Scientist: The target is a phosphohydrolase from Sphingomonas.

Target sequence: MLYPDSMVAEIFATFARHGAESYGENVTQIDHALQCAQLAVDHDCADTLVAAALLHDIGRLLEPAGNDGEHYGIDARHEDIGARALATCFPPTVTEPIRLHVAAKRYLCAVDAGYRATLSDASLSSLAVQGGAMTDEEVVRFRAEPFFAEAILLRRFDDWGKRTGCPVAALESYRPLLDALISTKVRHE

Starting binder: ESRLRRQVRADLQDLNARGLLDTPEKQQQALAIGAAEFISQGGGTPEDLDEFARVFQSELKRTLAAS

Predicted complex (target, then binder):
Amino acid sequence: MLYPDSMVAEIFATFARHGAESYGENVTQIDHALQCAQLAVDHDCADTLVAAALLHDIGRLLEPAGNDGEHYGIDARHEDIGARALATCFPPTVTEPIRLHVAAKRYLCAVDAGYRATLSDASLSSLAVQGGAMTDEEVVRFRAEPFFAEAILLRRFDDWGKRTGCPVAALESYRPLLDALISTKVRHE
Amino acid sequence: ESRLRRQVRADLQDLNARGLLDTPEKQQQALAIGAAEFISQGGGTPEDLDEFARVFQSELKRTLAAS
């Protein structure tokens, strides 16, 4: 995703190419993305967090071979891949929650004793490859992140957005929201 | 009145006194921070977060109307 005038088209094409993949979950990537975005809408989140929820796993679709490497203990780092790809056209208010959403899982495992038991099998499996629950030092650093709150919210939407048969808005309905956020990014401030 | 509502009200009154609710962006940030703290203290369900958001919005309107 290289330029603002093609970014939304490239996002939609990416979902068309790879969105039917499940990567170990009970829902497709496109259904998961739409459920997470709907959760952000339903909880009155800012448009930037709605976009972050919609796009948070796009790194798995942009570099799908990385998902196979997890079977060999290699972290796919999909949150970094997605955040870097989107940063050319989206502001940090979108890309930073995405970059941080795996760290948010590790954080919640460290501070909420019941959280680990709520993870899907796929999320629990990837947790081990991603470094497990945060250490006390990592917790302190993560709480200092400017987008800590948004990352926590996004992580919970990620956890909840895995329901079969859940009605969701169509991907196309998010085009105006995405177009508006890209236009804001290219403005000189 | 619930303990959640009292806590949210107290937090919002403090933020308002500090000038931290005077734009929609600051209001959205306050919601995000409050929700993240609520989640971090025991997670909860989507329904619990929805109740938090409803209480927050109700108390926000009340706090802004009183200032």

All structures and effects on binding here are a model's predictions, and none is measured.

What does Q28->M do? From the binder's helix 2, Q28 hydrogen-bonds to the backbone of target D44 and A46.

Colleague: Predicted affinity falls sharply, and the model cannot place the binder with confidence. Methionine lacks glutamine's amide, so it probably leaves those backbone groups without a partner.

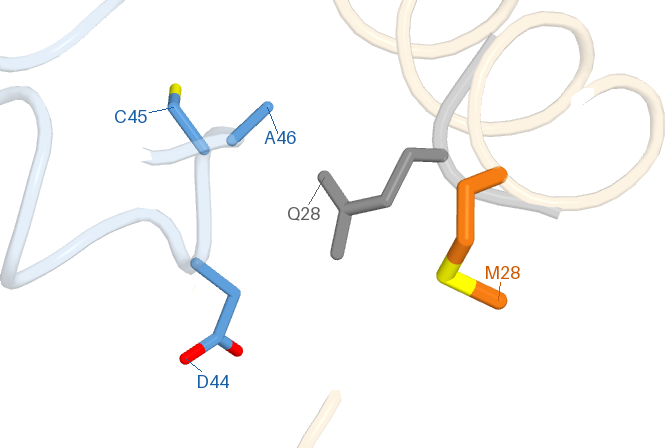
Q28->M overlaid on the earlier pose, with the old side chain gray, the new one orange, and target D44, C45 and A46 blue. In every panel, a dashed line is a polar contact in that particular model; the text counts only contacts that most of the models share.

Scientist: Also in helix 2, binder S40 grazes target Y107, L108, V111, D112 and I152. How about S40->Y?

Colleague: It is predicted to be strongly deleterious. No reliable binding mode emerges, perhaps because a large ring is hard to fit among so many neighbors.

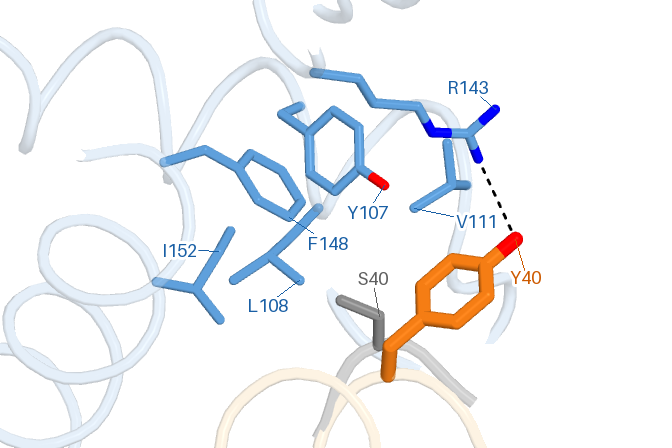
S40->Y with target Y107, L108, V111, R143, F148 and I152.

Scientist: And D50->L, in helix 3? The aspartate lightly touches target D42 and H43.

Colleague: That variant is much less likely to bind, by the model. Its placement is uncertain, and such faint starting contacts explain little, though a polar group may be preferred beside the histidine.

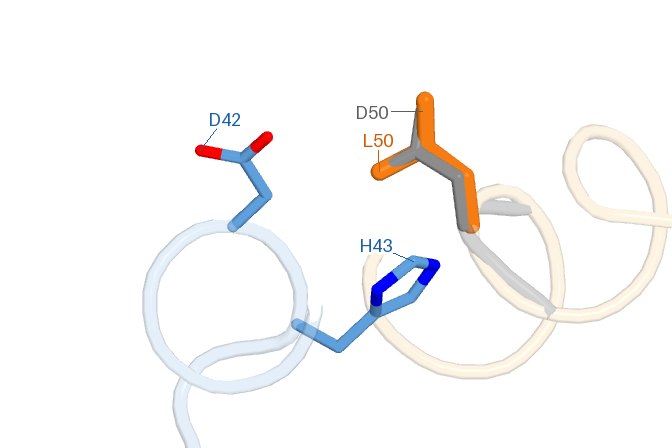
D50->L overlaid on the earlier pose, near target D42 and H43.

Scientist: Binder I39, in helix 2, rests against target I152 and R156. What happens with I39->D?

Colleague: Predicted affinity decreases greatly, and no convincing complex forms. Aspartate could in principle pair with the arginine, but it likely sacrifices hydrophobic packing and puts a charge against target I152.

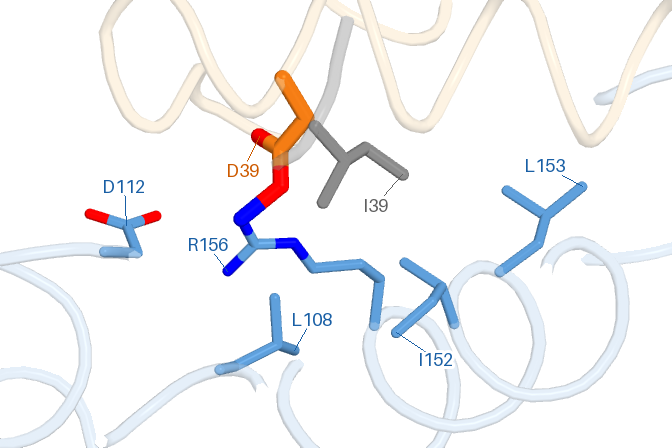
I39->D with target L108, D112, I152, L153 and R156.

Scientist: What about T45->I, in the loop between helices 2 and 3? The threonine just brushes target W160.

Colleague: It is predicted to be harmful, and the binder's position becomes uncertain. That slight contact doesn't explain why. A threonine just before a helix often caps it, which isoleucine cannot do, so the cause may lie within the binder.

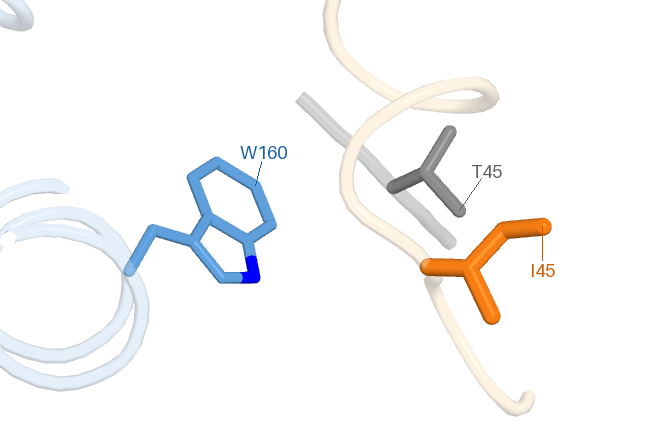
T45->I beside target W160.

Scientist: Binder P46 begins helix 3, lying against target W160 while its backbone hydrogen-bonds to target H43. How does P46->A fare?

Colleague: There is a large fall in predicted affinity, so the starting sequence remains the best design so far. The model finds no dependable arrangement for the pair. Alanine may be too small to cover the tryptophan ring.

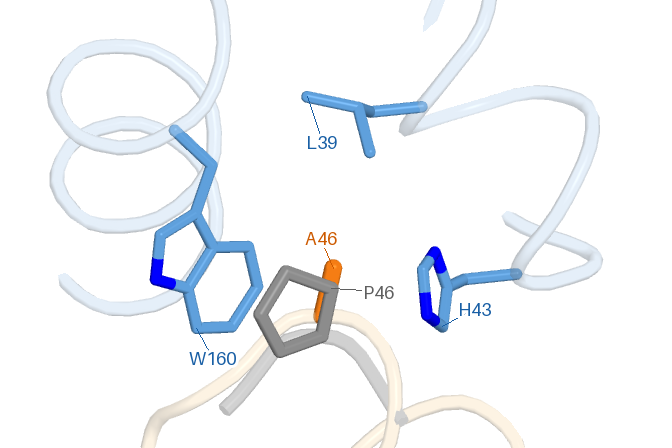
P46->A overlaid on the earlier pose, with target L39, H43 and W160.

Scientist: Farther along helix 3, binder Q57 hardly reaches target D44. What does Q57->K do?

Colleague: Predicted affinity rises, making this the best design so far. The lysine lies against target D44 and forms a salt bridge with it. Its length and positive charge probably turn a marginal contact into a useful one.

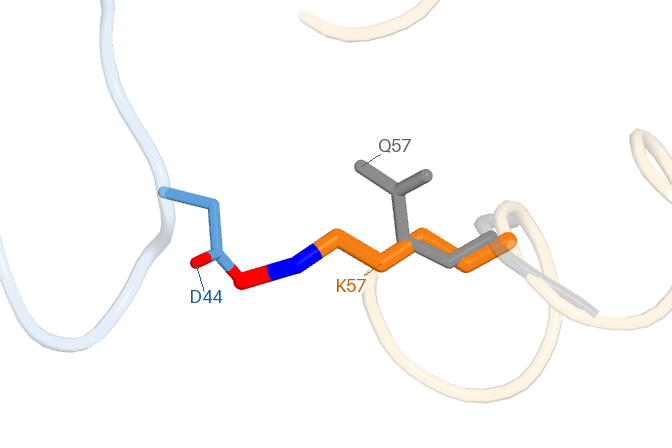
Q57->K beside target D44.

Scientist: With K57 in place, binder P46 still leans on target W160. What about P46->K?

Colleague: It is predicted to be beneficial and is carried forward. K46 packs against both L39 and W160 of the target, suggesting that its long hydrocarbon stem covers more of that nonpolar patch. Elsewhere, binder L31 meets target D44, binder A35 meets target L153, and binder S40 gains a hydrogen bond to target Y107.

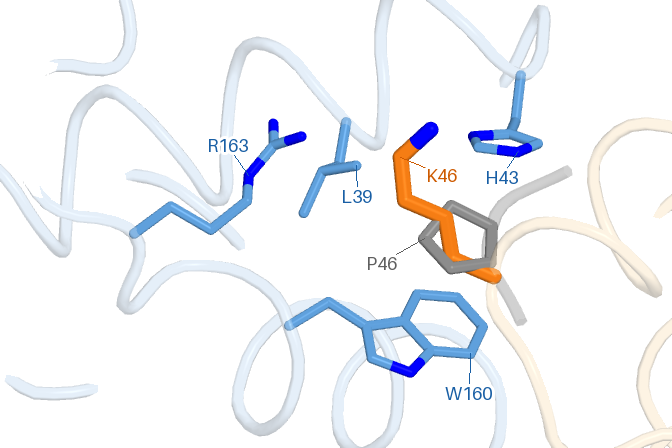
P46->K with target L39, H43, W160 and R163.

Scientist: Back in helix 2, what does I39->V do to the packing against target I152 and R156?

Colleague: The mutation is predicted to be very harmful. Valine still reaches target R156 but loses I152, and the contacts of binder L31 with target D44 and binder S40 with target Y107 disappear. Valine is only one carbon smaller, so this site seems to need reach as well as hydrophobicity.

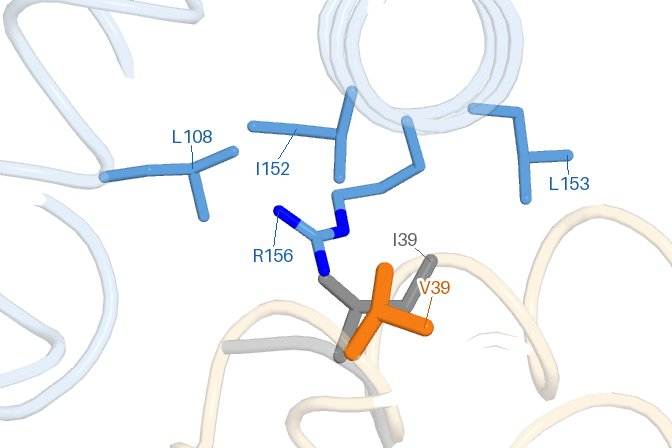
I39->V with target L108, I152, L153 and R156.

Scientist: Binder S40 now hydrogen-bonds to target Y107. What follows from S40->A?

Colleague: Predicted affinity falls steeply. Alanine only skims target Y107 and V111, and binder L31 loses contact with target D44. The missing hydroxyl is the likely cause. Taken with the tyrosine variant, this suggests a position that needs to be both small and able to hydrogen-bond.

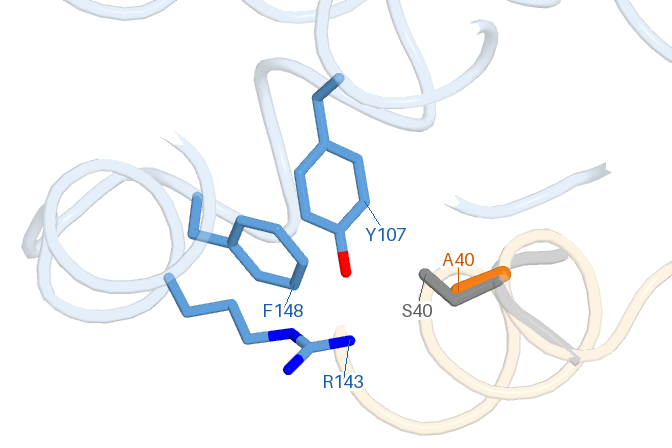
S40->A with target Y107, R143 and F148.

Scientist: In the best design so far, D50 hydrogen-bonds to target H43. How does D50->L fare in this setting?

Colleague: Again it is predicted to be strongly deleterious. This time leucine packs against target D42 and H43, with a backbone hydrogen bond to H43. Binder A32 and A53 gain contacts with target E150 and H43, respectively, but binder S40 loses its bond to target Y107. The added packing apparently cannot replace those side-chain hydrogen bonds.

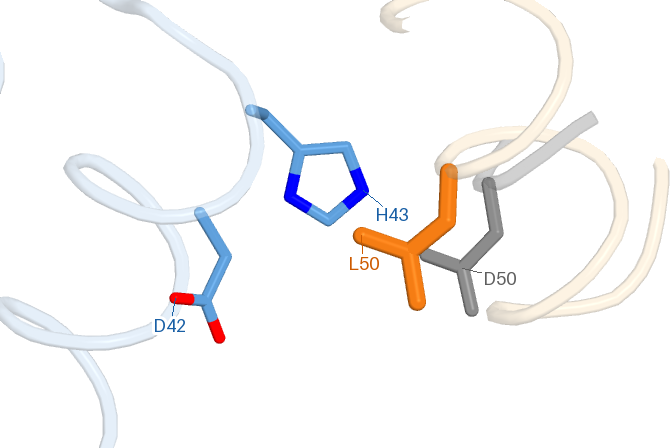
D50->L beside target D42 and H43.

Scientist: Binder E37, in helix 2, forms a salt bridge with target R143. And E37->H?

Colleague: By the model, the variant is less likely to bind. Histidine finds no lasting partner on the target, and the bond from binder S40 to target Y107 is lost too. A mostly uncharged ring is presumably a poor substitute for a carboxylate facing arginine.

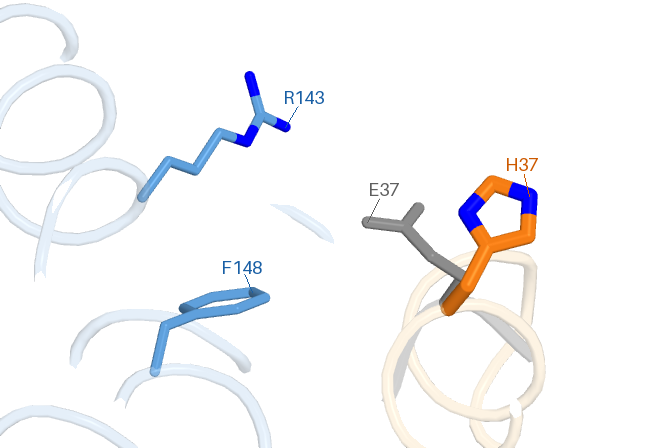
E37->H with target R143 and F148.

Scientist: What about A53->V, in helix 3, where the alanine makes only glancing contact with target H43?

Colleague: Predicted affinity increases, and V53 joins K46 and K57 in the best design so far. Valine sits against target H43, its two extra methyl groups probably filling space that alanine leaves open.

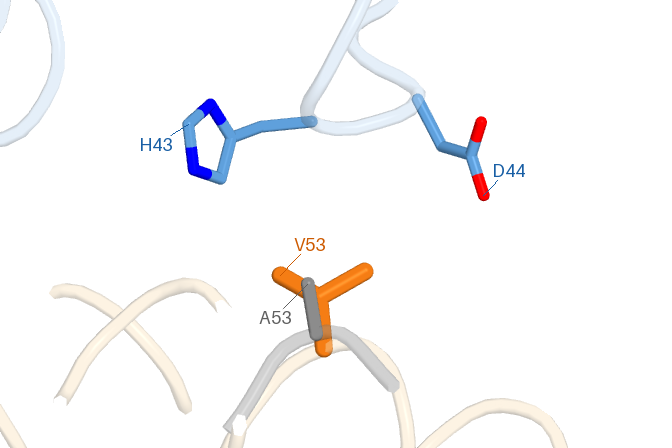
A53->V with target H43 and D44.

Scientist: Binder A36, in helix 2, nestles against target A149 and I152. What does A36->Y do?

Colleague: It makes binding far less likely, by the model. Tyrosine hydrogen-bonds to target Y107 and packs against Y107, F148 and I152. Binder Q28 gains contacts with target C45 and A46, and binder A32 with target A149. However, binder L31, A35 and I39 lose their packing against target D44, L153 and I152, respectively. The ring seems to make its own contacts at the expense of the helix's close fit.

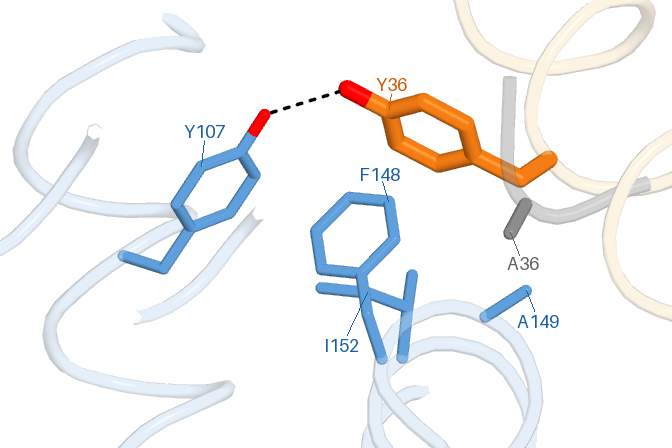
A36->Y with target Y107, F148, A149 and I152.

Scientist: Binder K46 lies across target L39 and W160. How about K46->L?

Colleague: It is predicted to be neutral, so lysine stays. Leucine touches the same two residues, which suggests that nonpolar bulk matters more here than positive charge.

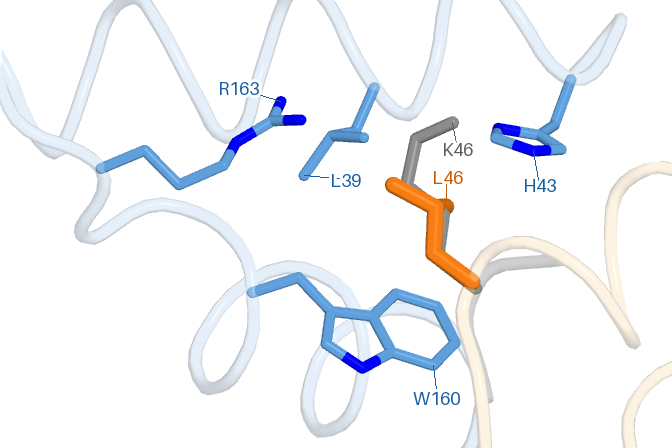
K46->L with target L39, H43, W160 and R163.

Scientist: And D50->S, replacing the aspartate that hydrogen-bonds to target H43?

Colleague: Predicted affinity is about unchanged, and D50 is retained. Serine keeps the bond to target H43, while binder Q28 gains hydrogen bonds to the backbone of target D44 and A46, and binder V53 touches target D44. Since serine is tolerated and leucine is not, hydrogen bonding seems to count for more than charge.

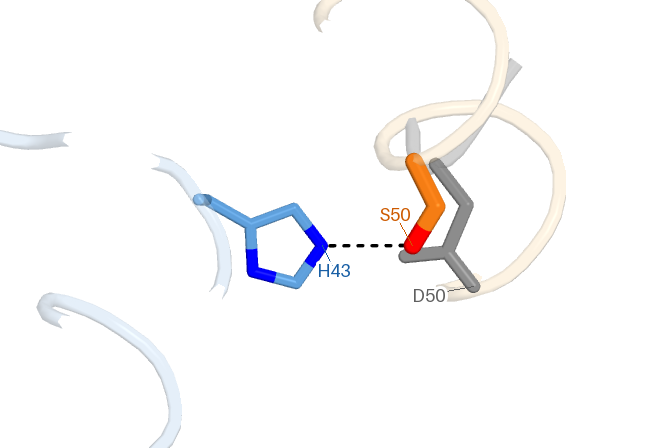
D50->S beside target H43.

Scientist: In the binder's loop, G44 makes a backbone hydrogen bond to target R156. What happens with G44->V?

Colleague: It is predicted to be helpful and becomes part of the best design so far. Valine keeps that bond. Binder G43 gains a backbone hydrogen bond to target D112 and binder S40 packs against target Y107, though binder L49 loses contact with target L153. Being less flexible than glycine, valine may hold the loop in a shape that suits its neighbors.

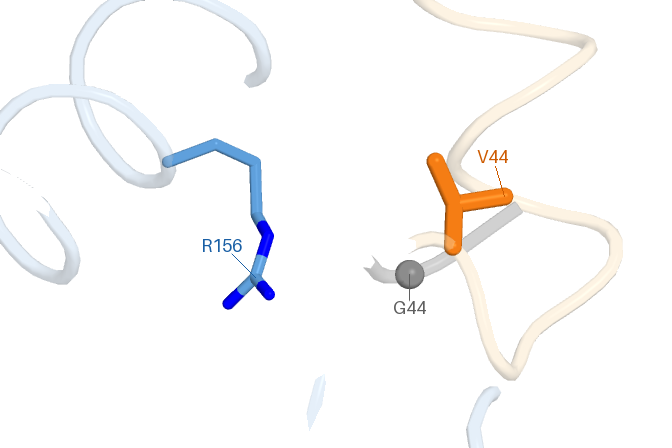
G44->V beside target R156.

Scientist: Binder V53 rests on target H43 from helix 3. What does V53->Q do?

Colleague: It is predicted to be harmless but no better, so valine stays. Glutamine still packs against target H43 and adds a hydrogen bond to D44. Binder Q28 also bonds to that aspartate's backbone, but binder L31 and A35 lose their packing against target D44 and L153. The gains and losses may cancel.

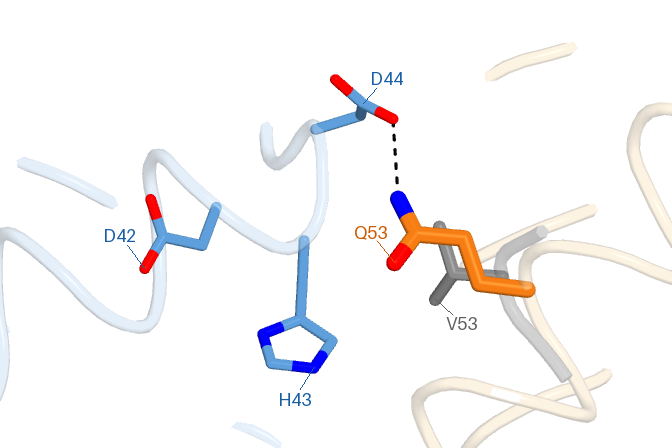
V53->Q with target D42, H43 and D44.

Scientist: Which design is best overall?

Colleague: The one combining G44->V, P46->K, A53->V and Q57->K. Its predicted affinity is far higher than the starting binder's, and its interface is modelled with confidence.

Final sequence: ESRLRRQVRADLQDLNARGLLDTPEKQQQALAIGAAEFISQGGVTKEDLDEFVRVFKSELKRTLAAS

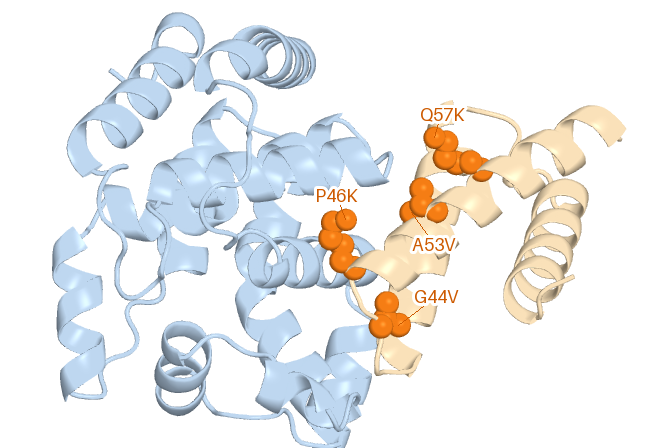
The whole final complex, with the target pale blue, the binder pale orange, and side chains that differ from the start as orange spheres.

Scientist: So what does this target want from a binder?

Colleague: On the binder's helix 2, the predictions favor glutamine at 28 near target A46, a small residue at 36 against target A149 and I152, and a negative charge at 37 for target R143. They also favor isoleucine at 39, spanning target I152 and R156, and serine at 40 for target Y107. In the loop, they prefer valine at 44 and threonine at 45, with backbone hydrogen bonds from positions 43 and 44 to target D112 and R156.

On helix 3, they favor a sizeable aliphatic surface at 46, from lysine or leucine, against target L39 and W160. Target H43 is best served by a hydrogen-bonding aspartate or serine at 50 and a residue that reaches it from 53, such as valine or glutamine. Lysine at 57 complements target D44. Binder L31, A35 and L49 also pack in the interface, though no variant tests them.

The predictions argue against large rings at 36 or 40, shorter side chains at 39, alanine at 46, and removing the polar or charged groups at 28, 37, 40, 45 or 50. New contacts alone are no reason to keep a mutation, especially when they displace existing ones.